Antibody Fv variants against dihydrofolate reductase

The target is dihydrofolate reductase from Actinomycetes: MTFSATVFIGTSLDGYIARPDDDIEWLNSRGEKAGDLGFDLGFTEFLDSVDAVIMGRNTYDKVVGFGEENWHYDGRHVGVLSTTLPEDADPRITVYRDIDSLLTDLDQRGIKHVYPDGGRLIQSFIRAGRVDAFIISIAPVLIGAGHRLFGELTKDIPLRLDSTADLGGFAQLRYTLEK

The starting Fv, numbered sequentially along each chain, is: VH: DVQLQESGPSLVKPSQTLSLTCSVTGDSITSGSYSWIRKFPGNRLEYMGYVKYRGRTKYNPSLKSRISITRDTSKNQYYLDLNSVTTEDTATYYCANPVEKYWGQGTLVTVSA VL: DIVLTQSPATLSVTPGNSVSLSCRASQSLFLGLHWYQQKSHESPRLLIKFISQSESGIPSRFSGSGSGTDFTLSINSVETEDFGMYFCQQSLKFPRTFGGGTKLEIK

Here is the predicted structure of the unmutated complex.
Amino acid sequence: MTFSATVFIGTSLDGYIARPDDDIEWLNSRGEKAGDLGFDLGFTEFLDSVDAVIMGRNTYDKVVGFGEENWHYDGRHVGVLSTTLPEDADPRITVYRDIDSLLTDLDQRGIKHVYPDGGRLIQSFIRAGRVDAFIISIAPVLIGAGHRLFGELTKDIPLRLDSTADLGGFAQLRYTLEK
Amino acid sequence: DVQLQESGPSLVKPSQTLSLTCSVTGDSITSGSYSWIRKFPGNRLEYMGYVKYRGRTKYNPSLKSRISITRDTSKNQYYLDLNSVTTEDTATYYCANPVEKYWGQGTLVTVSA
Amino acid sequence: DIVLTQSPATLSVTPGNSVSLSCRASQSLFLGLHWYQQKSHESPRLLIKFISQSESGIPSRFSGSGSGTDFTLSINSVETEDFGMYFCQQSLKFPRTFGGGTKLEIK
């Protein structure tokens, strides 16, 4: 085991990360409002600690759609888990076809800190037993439907609460795995 | 709310350097990316370049080495310098955040002898 | 650079009718296509991002659609405040490029 992995993500109070059509304006508008009140949710500092970012195809498409001027991953290994994205589609990334080969390659590269982004990818890391910590920012809203952050588990995964904070109406929770 | 405001001269002579300032309020310019975009007579828009977190820049190749974008994080301002201007550089210049719903109101710069 | 071709260049419409504005790209854009409105003497205003996601505060009569290289901005029941210029923008490859615009004017 050569790396730790931390989930950093915002959710609605009812556990969604996006609407069914992938809309996240309900989250972004509230993050902007918190920023207007002077609160920082800590993403820049978190990302500074990260050696690798891993995402699924949907997350990759959204990140690319923001344009390269909003690419925050320079200096980091960037992996995309996809069965359809050509391996040479983007010189900034490495394409992985399955989770096992991805995890093996991350171990072989000597990477210390991994950020898995996107609901299905996060769930895959959790099922593989490769997530060590969660930083969850809960927006003060119920949206009632959408993509869930977490999926089904075959066993409970005990966590230790490390801290909580009220950041401009967001409840930010920090958990680590209990052994 | 993020607000952007351009300032600088409205008239520049050919061969001189066009220098503009964008003042940003409501957000730190160190946490995102900020750009310069110009609109020519006839409604053609051109993306000129950006400065993003940690001060990294990139410029439209059409402007080659004539363009420089810099920033002063203590003033929360970023700047455009466009060297060796000609009358073809006459345009309305906008500062913007490139993900962007936030644009300045624009400033018309005329390049004329 | 990625070329965006907008059509028609001018679209005359009576308020209350619906219109569609076309943007065609020289290559596939994935999600990297956005729509802006610019009225006289105003700055561009983001209407639609990522092909079809409405920006906060944009009236529901605006919608975006399309994929690959062909994209459409639809305005259902045009209002007098909607007249002005409409631009598509691609963000897939640097530099970002804009279409030539469609002028929406009163018939």
């Amino acid at each position: 085991m050569t790396f730790s992995a931390t989930v950093f993500i915002g959710t609605s109070l009812d556990g969604y990360i996006a609407r069914p059509d992938d809309d996240i304006e309900w989250l972004n508008s509230r993050g902007e409002k918190a920023g207007d009140l002077g609160f920082d949710l800590g993403f820049t500092e978190f990302l500074d600690s990260v050696d690798a970012v891993i995402m699924g195809r949907n997350t990759y498409d959204k990140v690319v759609g923001f344009g390269e001027e909003n690419w925050h991953y320079d200096g980091r290994h960037v992996g995309v888990l996809s069965t359809t994205l050509p391996e040479d589609a983007d010189p900034r990334i490495t394409v992985y076809r399955d989770i096992d080969s991805l995890l093996t390659d991350l171990d072989q590269r000597g990477i210390k800190h991994v950020y898995p982004d996107g609901g299905r990818l996060i769930q895959s890391f959790i099922r593989a037993g490769r997530v060590d910590a969660f930083i969850i920012s809960i927006a003060p809203v119920l949206i009632g439907a959408g993509h869930r952050l977490f999926g089904e588990l075959t066993k409970d995964i005990p966590l230790r609460l490390d801290s909580t904070a009220d950041l401009g109406g967001f409840a930010q929770l920090r958990y680590t795995l209990e052994k | 709310d993020v607000q952007l405001q351009e300032s600088g001269p409205s008239l520049v002579k050919p061969s001189q350097t066009l220098s503009l300032t964008c003042s940003v309020t409501g957000d730190s310019i160190t946490s995102g990316s900020y750009s310069w975009i110009r609109k020519f007579p006839g409604n053609r828009l051109e993306y000129m370049g950006y400065v993003k977190y940690r001060g990294r820049t990139k410029y439209n190749p059409s402007l080659k080495s004539r363009i420089s974008i810099t920033r002063d994080t203590s003033k929360n301002q970023y700047y455009l310098d466009l060297n060796s201007v000609t009358t073809e550089d006459t345009a309305t210049y906008y500062c913007a955040n490139p993900v962007e719903k936030y644009w300045g109101q624009g400033t018309l710069v005329t390049v004329s002898a | 650079d990625i070329v965006l071709t907008q059509s028609p260049a001018t679209l005359s419409v009576t308020p209350g009718n619906s219109v569609s504005l076309s943007c065609r790209a020289s290559q596939s854009l994935f999600l990297g296509l956005h729509w802006y409105q610019q009225k006289s003497h105003e700055s561009p205003r983001l209407l639609i991002k990522f092909i079809s996601q409405s920006e906060s505060g944009i009236p529901s009569r605006f919608s975006g659609s399309g994929s690959g290289t062909d994209f459409t901005l639809s305005i259902n029941s045009v209002e007098t405040e909607d007249f002005g210029m409409y631009f598509c923008q691609q963000s897939l490859k640097f530099p970002r490029t804009f279409g030539g615009g469609t002028k929406l004017e009163i018939k």

All structures and binding effects here are model predictions, and experiments might show something different.

The first mutant combines VH Tyr53Arg in CDR-H2 with VH Pro98Gly in CDR-H3. Tyr53 rests against target His72 and hydrogen bonds to its backbone, while Pro98 has no lasting contact. The pair is predicted to stabilize the complex and becomes the parent. Arg53 only grazes target Thr44, but the backbone of Gly98 gains a hydrogen bond to target Asn70. Glycine may free the loop to reach this partner, though arginine could also help near an acidic surface.

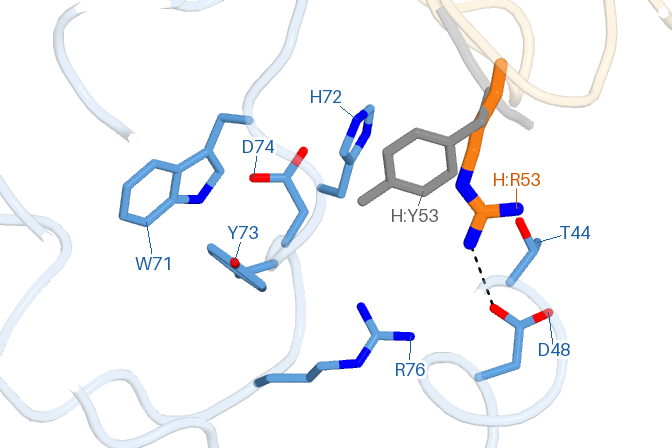
VH Tyr53Arg near target Thr44, Asp48 and His72, with the old side chain gray, the new one orange and target residues blue. Dashes in these pictures mark polar contacts in a single prediction; the text counts only contacts that most of the models share.

VH Arg53Tyr is next paired with VL Gln53Glu in CDR-L2. Arg53 lies at the edge of target Thr44, and Gln53 brushes target Asp21, Asp22, Asp23 and Lys62. The mutant is predicted to destabilize the complex strongly and is dropped. No reliable pose emerges. Since the starting design accommodates VH Tyr53, suspicion falls on the glutamate, which would bring negative charge to a run of aspartates.

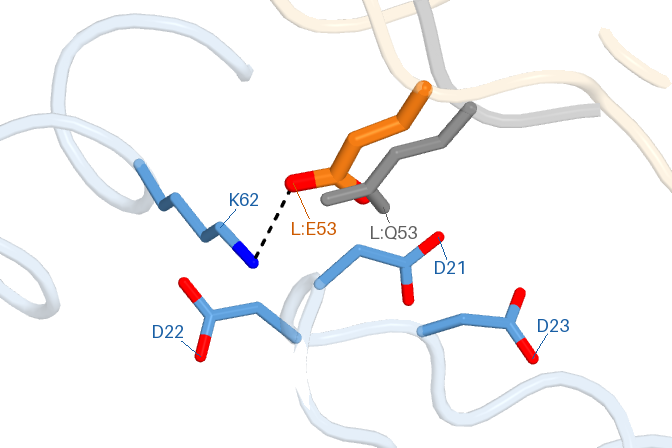
VL Gln53Glu beside target Asp21, Asp22, Asp23 and Lys62.

VH Val99Tyr and VL Phe50Ile change the residues around target Phe66. Val99, in CDR-H3, touches that ring, while Phe50, in CDR-L2, covers target Lys62, Gly65 and Phe66 on a helix. Together they are predicted to stabilize the complex, and both are carried forward. Tyr99 lies against target Phe66 and Asn70 and hydrogen bonds to His72. Ile50 keeps the helix contacts, and VL Lys49 now reaches Phe66 too. Tyrosine's reach and the room left by the smaller isoleucine may both improve the fit.

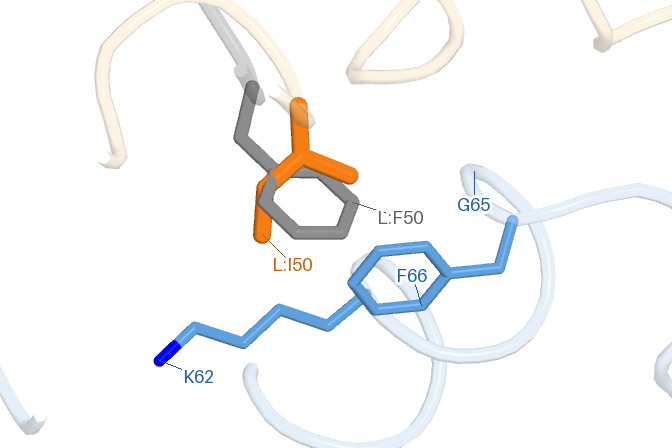
VL Phe50Ile against target Lys62, Gly65 and Phe66.

In VH Gly98Trp with VH Tyr99Val, the residues replaced are the glycine bonded to target Asn70 and the tyrosine spanning Phe66, Asn70 and His72. The combination is predicted to destabilize the complex, so the parent stays. Trp98 leans on Asn70 and hydrogen bonds to it, but Val99 reaches only Phe66, and VH Ser33 loses its bond to Asn70. The indole apparently fails to make up for the contacts lost around it.

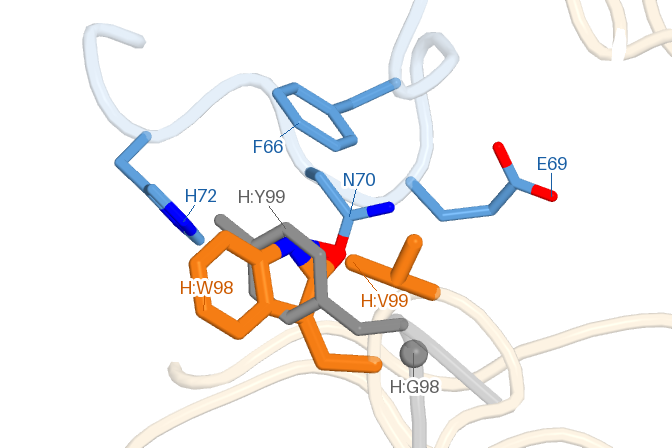
VH Gly98Trp and Tyr99Val with target Phe66, Glu69, Asn70 and His72.

The next mutant carries VH Ser33Gly and VH Tyr102Asp. Ser33, in CDR-H1, sits against target Glu69 and hydrogen bonds to its backbone and to Asn70; Tyr102, in CDR-H3, skims target Glu32. These replacements are predicted to destabilize the complex severely and are discarded. The model cannot place this Fv with confidence. Glycine would remove the side chain resting on Glu69, and aspartate could repel Glu32, so either may be responsible.

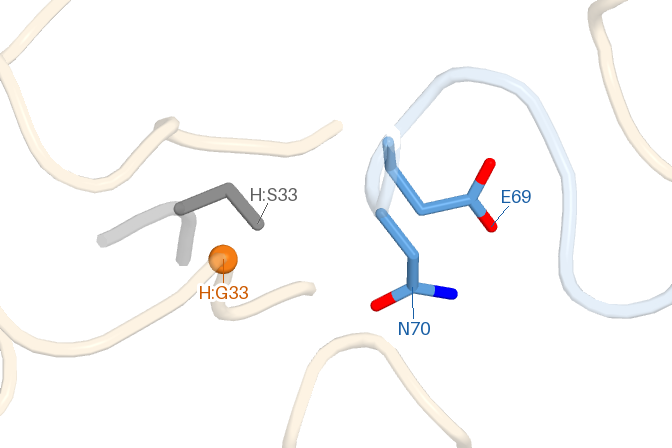
VH Ser33Gly beside target Glu69 and Asn70.

VH Gly98Asn comes with VL Ser54Asp. Gly98 holds target Asn70 through its backbone, and Ser54, in CDR-L2, makes only glancing contact with target Glu25. The parent is kept, as the pair is predicted to destabilize the complex greatly. Asn98 finds no lasting partner, and VH Tyr99 loses its bond to target His72, suggesting that a side chain at 98 shifts the loop. Asp54 remains peripheral but adds an acid near Glu25.

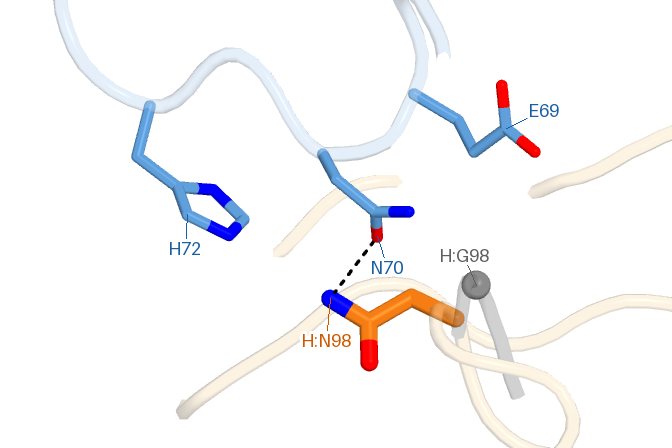
VH Gly98Asn near target Glu69, Asn70 and His72.

VH Tyr99Phe removes the hydroxyl from the residue bonded to target His72, while VL Ser56Asp alters a CDR-L2 serine resting on target Glu25. This mutant is predicted to destabilize the complex and is set aside. Phe99 still meets target Phe66 and Asn70 but cannot make the His72 bond, and Asp56 puts like charges together at Glu25. VL Lys49 also slips off target Phe66, and VL Ile50 off Lys62. The missing hydroxyl and the repulsion are both plausible costs.

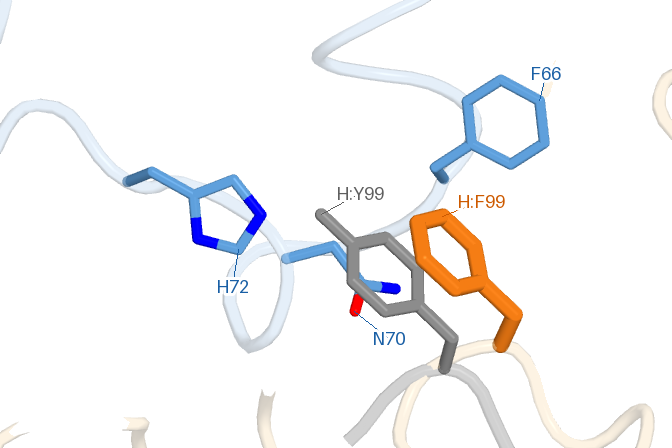
VH Tyr99Phe with target Phe66, Asn70 and His72.

VH Gly98Pro is combined with VL Arg96Asn in CDR-L3. Gly98 bonds to target Asn70, while Arg96 forms a salt bridge with target Glu69 and a hydrogen bond to the Phe66 backbone. The changes are predicted to destabilize the complex, and neither is retained. Pro98 merely brushes Asn70, which also loses its bond to VH Ser33. Asn96 hydrogen bonds to Glu69, but it is neutral and probably too short to reach the Phe66 backbone as well.

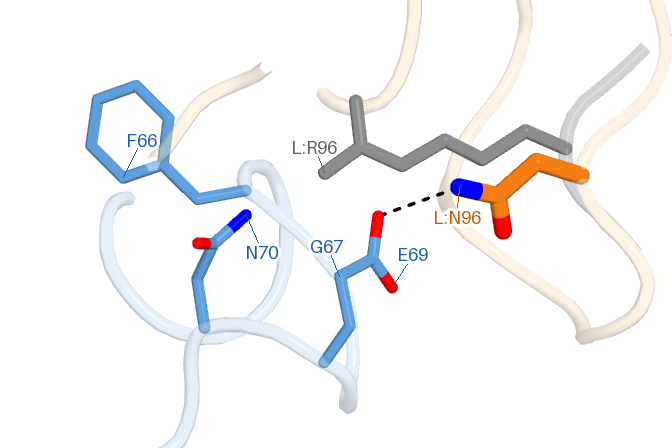
VL Arg96Asn near target Phe66, Gly67, Glu69 and Asn70.

Within CDR-L2, VL Ile50Tyr and VL Glu55Lys replace the isoleucine covering target Lys62, Gly65 and Phe66 and a glutamate that hardly touches target Glu25. The result is predicted to destabilize the complex sharply, leaving the parent unchanged. No dependable pose is found. Lysine would seem to suit the nearby acid, so crowding by tyrosine is one possibility, but phenylalanine fits at 50 in the starting design and the cause remains open.

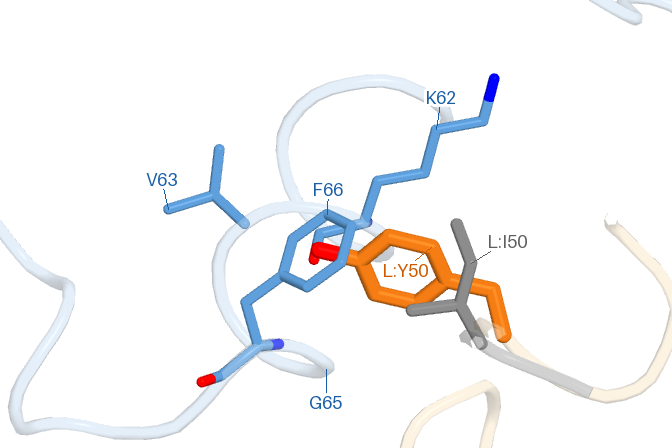
VL Ile50Tyr laid onto the parent's pose, with target Lys62, Val63, Gly65 and Phe66.

VH Ser33Ala is tested alongside VH Arg54Gln. Ser33 hydrogen bonds to target Asn70 and the Glu69 backbone; Arg54, in CDR-H2, pairs with target Asp48 but lies close to target Arg76. The mutant is predicted to stabilize the complex and takes over as the parent. Ala33 keeps only the packing on Glu69, and Gln54 has no persistent contact, while neighboring VH Arg53 forms a salt bridge with Asp48. Relief of repulsion from Arg76 may explain the gain, and the serine's bonds appear dispensable.

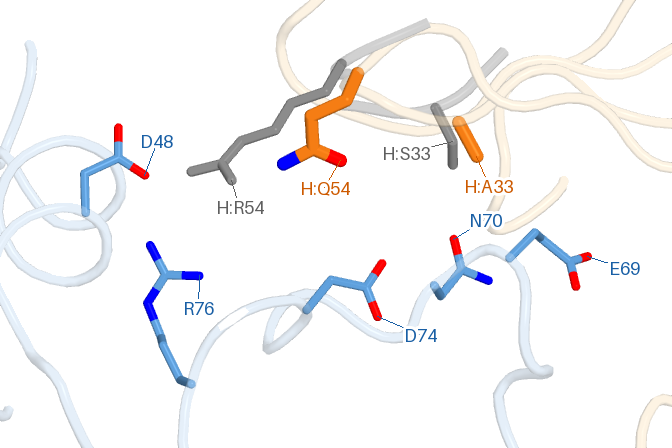
VH Ser33Ala and Arg54Gln with target Asp48, Glu69, Asn70, Asp74 and Arg76.

VH Ala33Tyr and VL Phe94Lys replace residues that lie against target Glu69 and Glu68, respectively. They are predicted to destabilize the complex heavily and are not adopted. The Fv has no trustworthy placement. Tyrosine may be too large for the space beside Glu69. Lysine, although complementary in charge to Glu68, would give up the broad aromatic surface that CDR-L3 offers it.

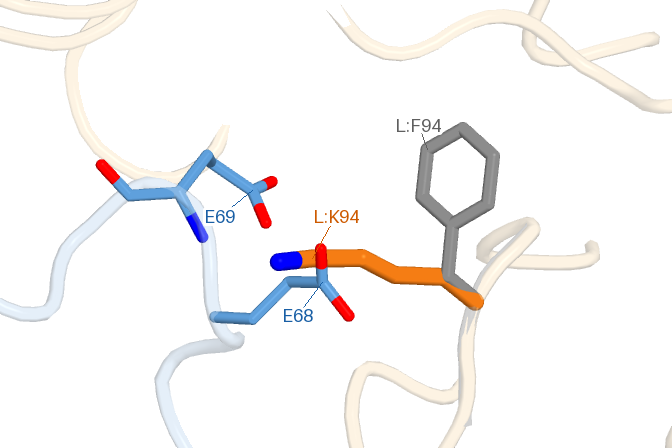
VL Phe94Lys laid onto the parent's pose, beside target Glu68 and Glu69.

VH Tyr99His and VL Ile50Phe return to the residues flanking target Phe66, where tyrosine also bonds to His72 and isoleucine covers Lys62 and Gly65. This pairing is predicted to destabilize the complex, and the parent stands. His99 keeps the packing on Phe66 and Asn70 but lacks the His72 bond, probably because it is shorter. Phe50 touches the same residues as isoleucine, yet VL Lys49 loses contact with Phe66, perhaps displaced by the ring.

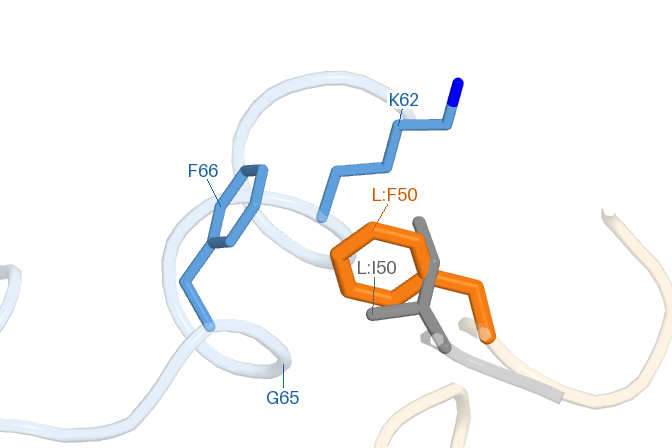
VL Ile50Phe against target Lys62, Gly65 and Phe66.

The following mutant joins VH Tyr50Trp to VL Ile50Val. VH Tyr50, in CDR-H2, lies across target Glu68 and Glu69 and hydrogen bonds to Glu68; VL Ile50 spans target Lys62, Gly65 and Phe66. Despite being conservative, the replacements are predicted to destabilize the complex markedly and are rejected. Tryptophan preserves the packing without the hydrogen bond, and valine no longer reaches Lys62. Exact reach seems to matter, though the two losses cannot be separated.

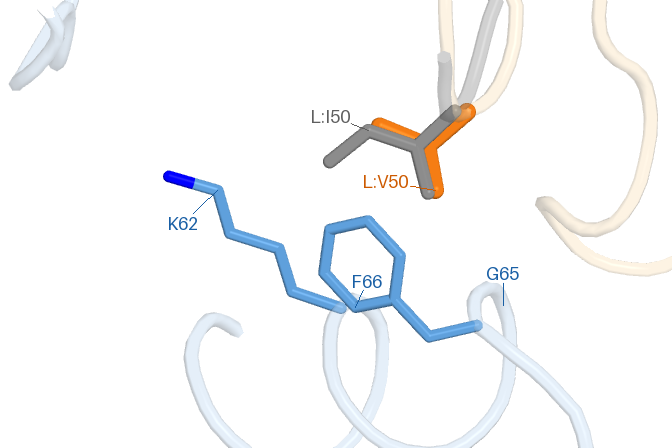
VL Ile50Val with target Lys62, Gly65 and Phe66.

VH Gly98Thr and VH Lys101His both fall in CDR-H3, where Gly98 bonds to target Asn70 and Lys101 forms a salt bridge with target Glu32. The parent is retained, since this mutant is predicted to destabilize the complex by a wide margin. Neither new residue keeps a regular contact, and VH Tyr99 loses its bond to target His72. Branched threonine probably distorts the loop, while short, mostly neutral histidine is a poor substitute for lysine.

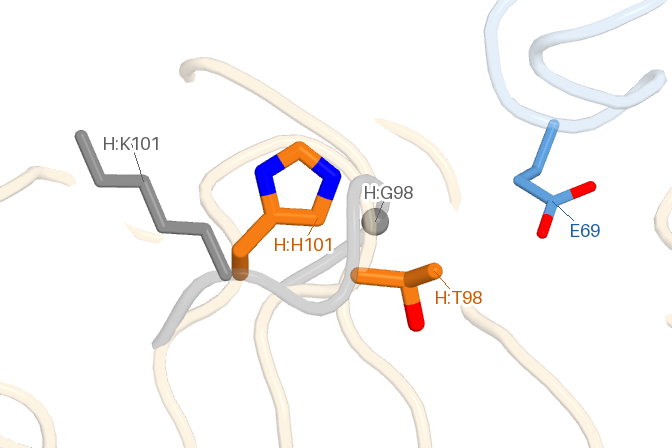
VH Gly98Thr and Lys101His near target Glu69, with the parent laid onto the mutant's pose.

VH Gly98Trp now appears with VL Ile50Pro, altering the backbone contact with target Asn70 and the cover over target Lys62, Gly65 and Phe66. The two are predicted to destabilize the complex drastically and go no further. No credible pose results. The earlier Trp98 mutant does retain a pose, so proline, which shortens the side chain and constrains CDR-L2, may add to the damage, although the mutants differ elsewhere too.

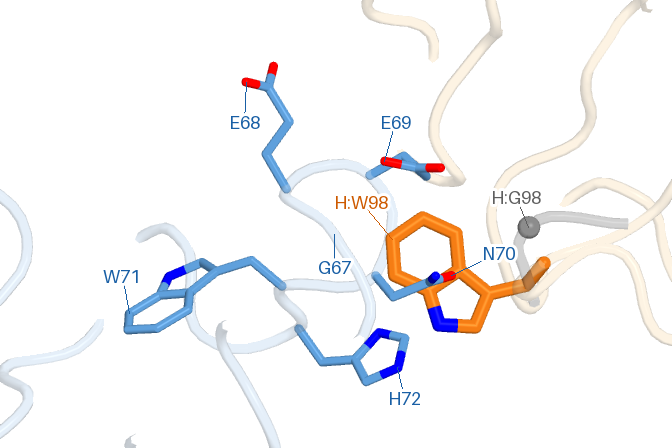
VH Gly98Trp laid onto the parent's pose, along target Gly67 to His72.

VH Tyr99Phe is paired here with VL Gly32Glu in CDR-L1. Tyr99 contacts target Phe66, Asn70 and His72, and Gly32 just grazes target Gly65. This combination is predicted to destabilize the complex substantially, so it is left behind. Its binding mode is unresolved. Phe99 is compatible with a pose in an earlier mutant, which points tentatively to glutamate as too bulky and charged for the approach to Gly65.

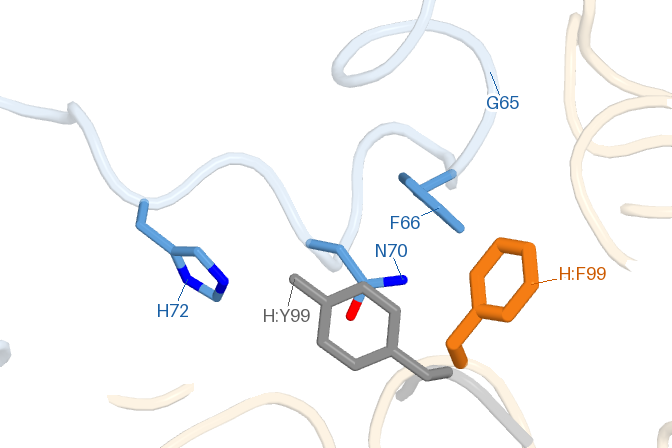
VH Tyr99Phe laid onto the parent's pose, with target Gly65, Phe66, Asn70 and His72.

In CDR-L3, VL Ser91Thr and VL Phe94Gln replace a serine hydrogen bonded to the target Gly65 backbone and the ring resting on target Glu68. The mutant is predicted to destabilize the complex strongly, and the parent remains. The model settles on no convincing pose. Threonine's extra methyl could crowd the backbone contact, while glutamine, like lysine before it, removes the aromatic surface at 94.

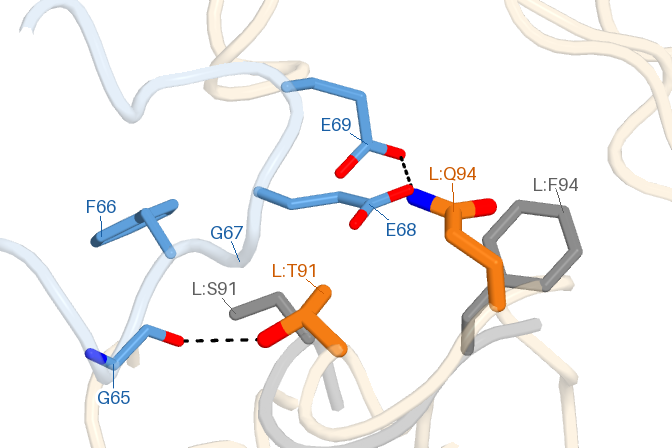
VL Ser91Thr and Phe94Gln beside target Gly65 to Glu69.

The best design overall carries VH Ser33Ala, Tyr53Arg, Arg54Gln, Pro98Gly and Val99Tyr, plus VL Phe50Ile. It is predicted to form a much more stable complex than the starting Fv, with moderate confidence in the interface.

Its sequence is: VH: DVQLQESGPSLVKPSQTLSLTCSVTGDSITSGAYSWIRKFPGNRLEYMGYVKRQGRTKYNPSLKSRISITRDTSKNQYYLDLNSVTTEDTATYYCANGYEKYWGQGTLVTVSA VL: DIVLTQSPATLSVTPGNSVSLSCRASQSLFLGLHWYQQKSHESPRLLIKIISQSESGIPSRFSGSGSGTDFTLSINSVETEDFGMYFCQQSLKFPRTFGGGTKLEIK

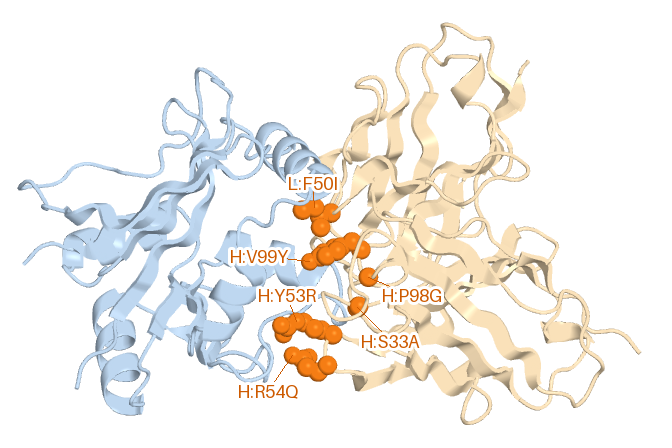
The whole final complex, with the target pale blue, the Fv pale orange and side chains that differ from the start as orange spheres.

The predictions favor a binder that grips the target from the Lys62 to Phe66 helix through the loop ending at Asp74. Because replacements come in pairs, individual preferences are inferred. Around target Phe66, they favor isoleucine at VL 50 and tyrosine at VH 99, whose hydroxyl can reach His72, with glycine at VH 98 bonding to Asn70. Small residues suit VH 33 and VL 32, with alanine sufficient at the former. VL His34, Ser91 and Arg96 supply hydrogen bonds to the target backbone at Gly65 and Phe66.

Target Glu68 and Glu69 are best met by aromatic packing from VH Tyr50 and VL Phe94, a hydrogen bond from VH Tyr47, and positive charge from VH Lys58 and VL Arg96. Further out, VH Lys52 and Arg56 pair with target Asp74, VH Arg53 with Asp48, and VH Lys101 with Glu32, while a neutral VH 54 avoids repelling Arg76. The predictions disfavor new acids facing target Asp21 to Asp23, Glu25 or Glu32, any of the tested side chains at VH 98, bulk at VH 33, and loss of the ring at VL 94.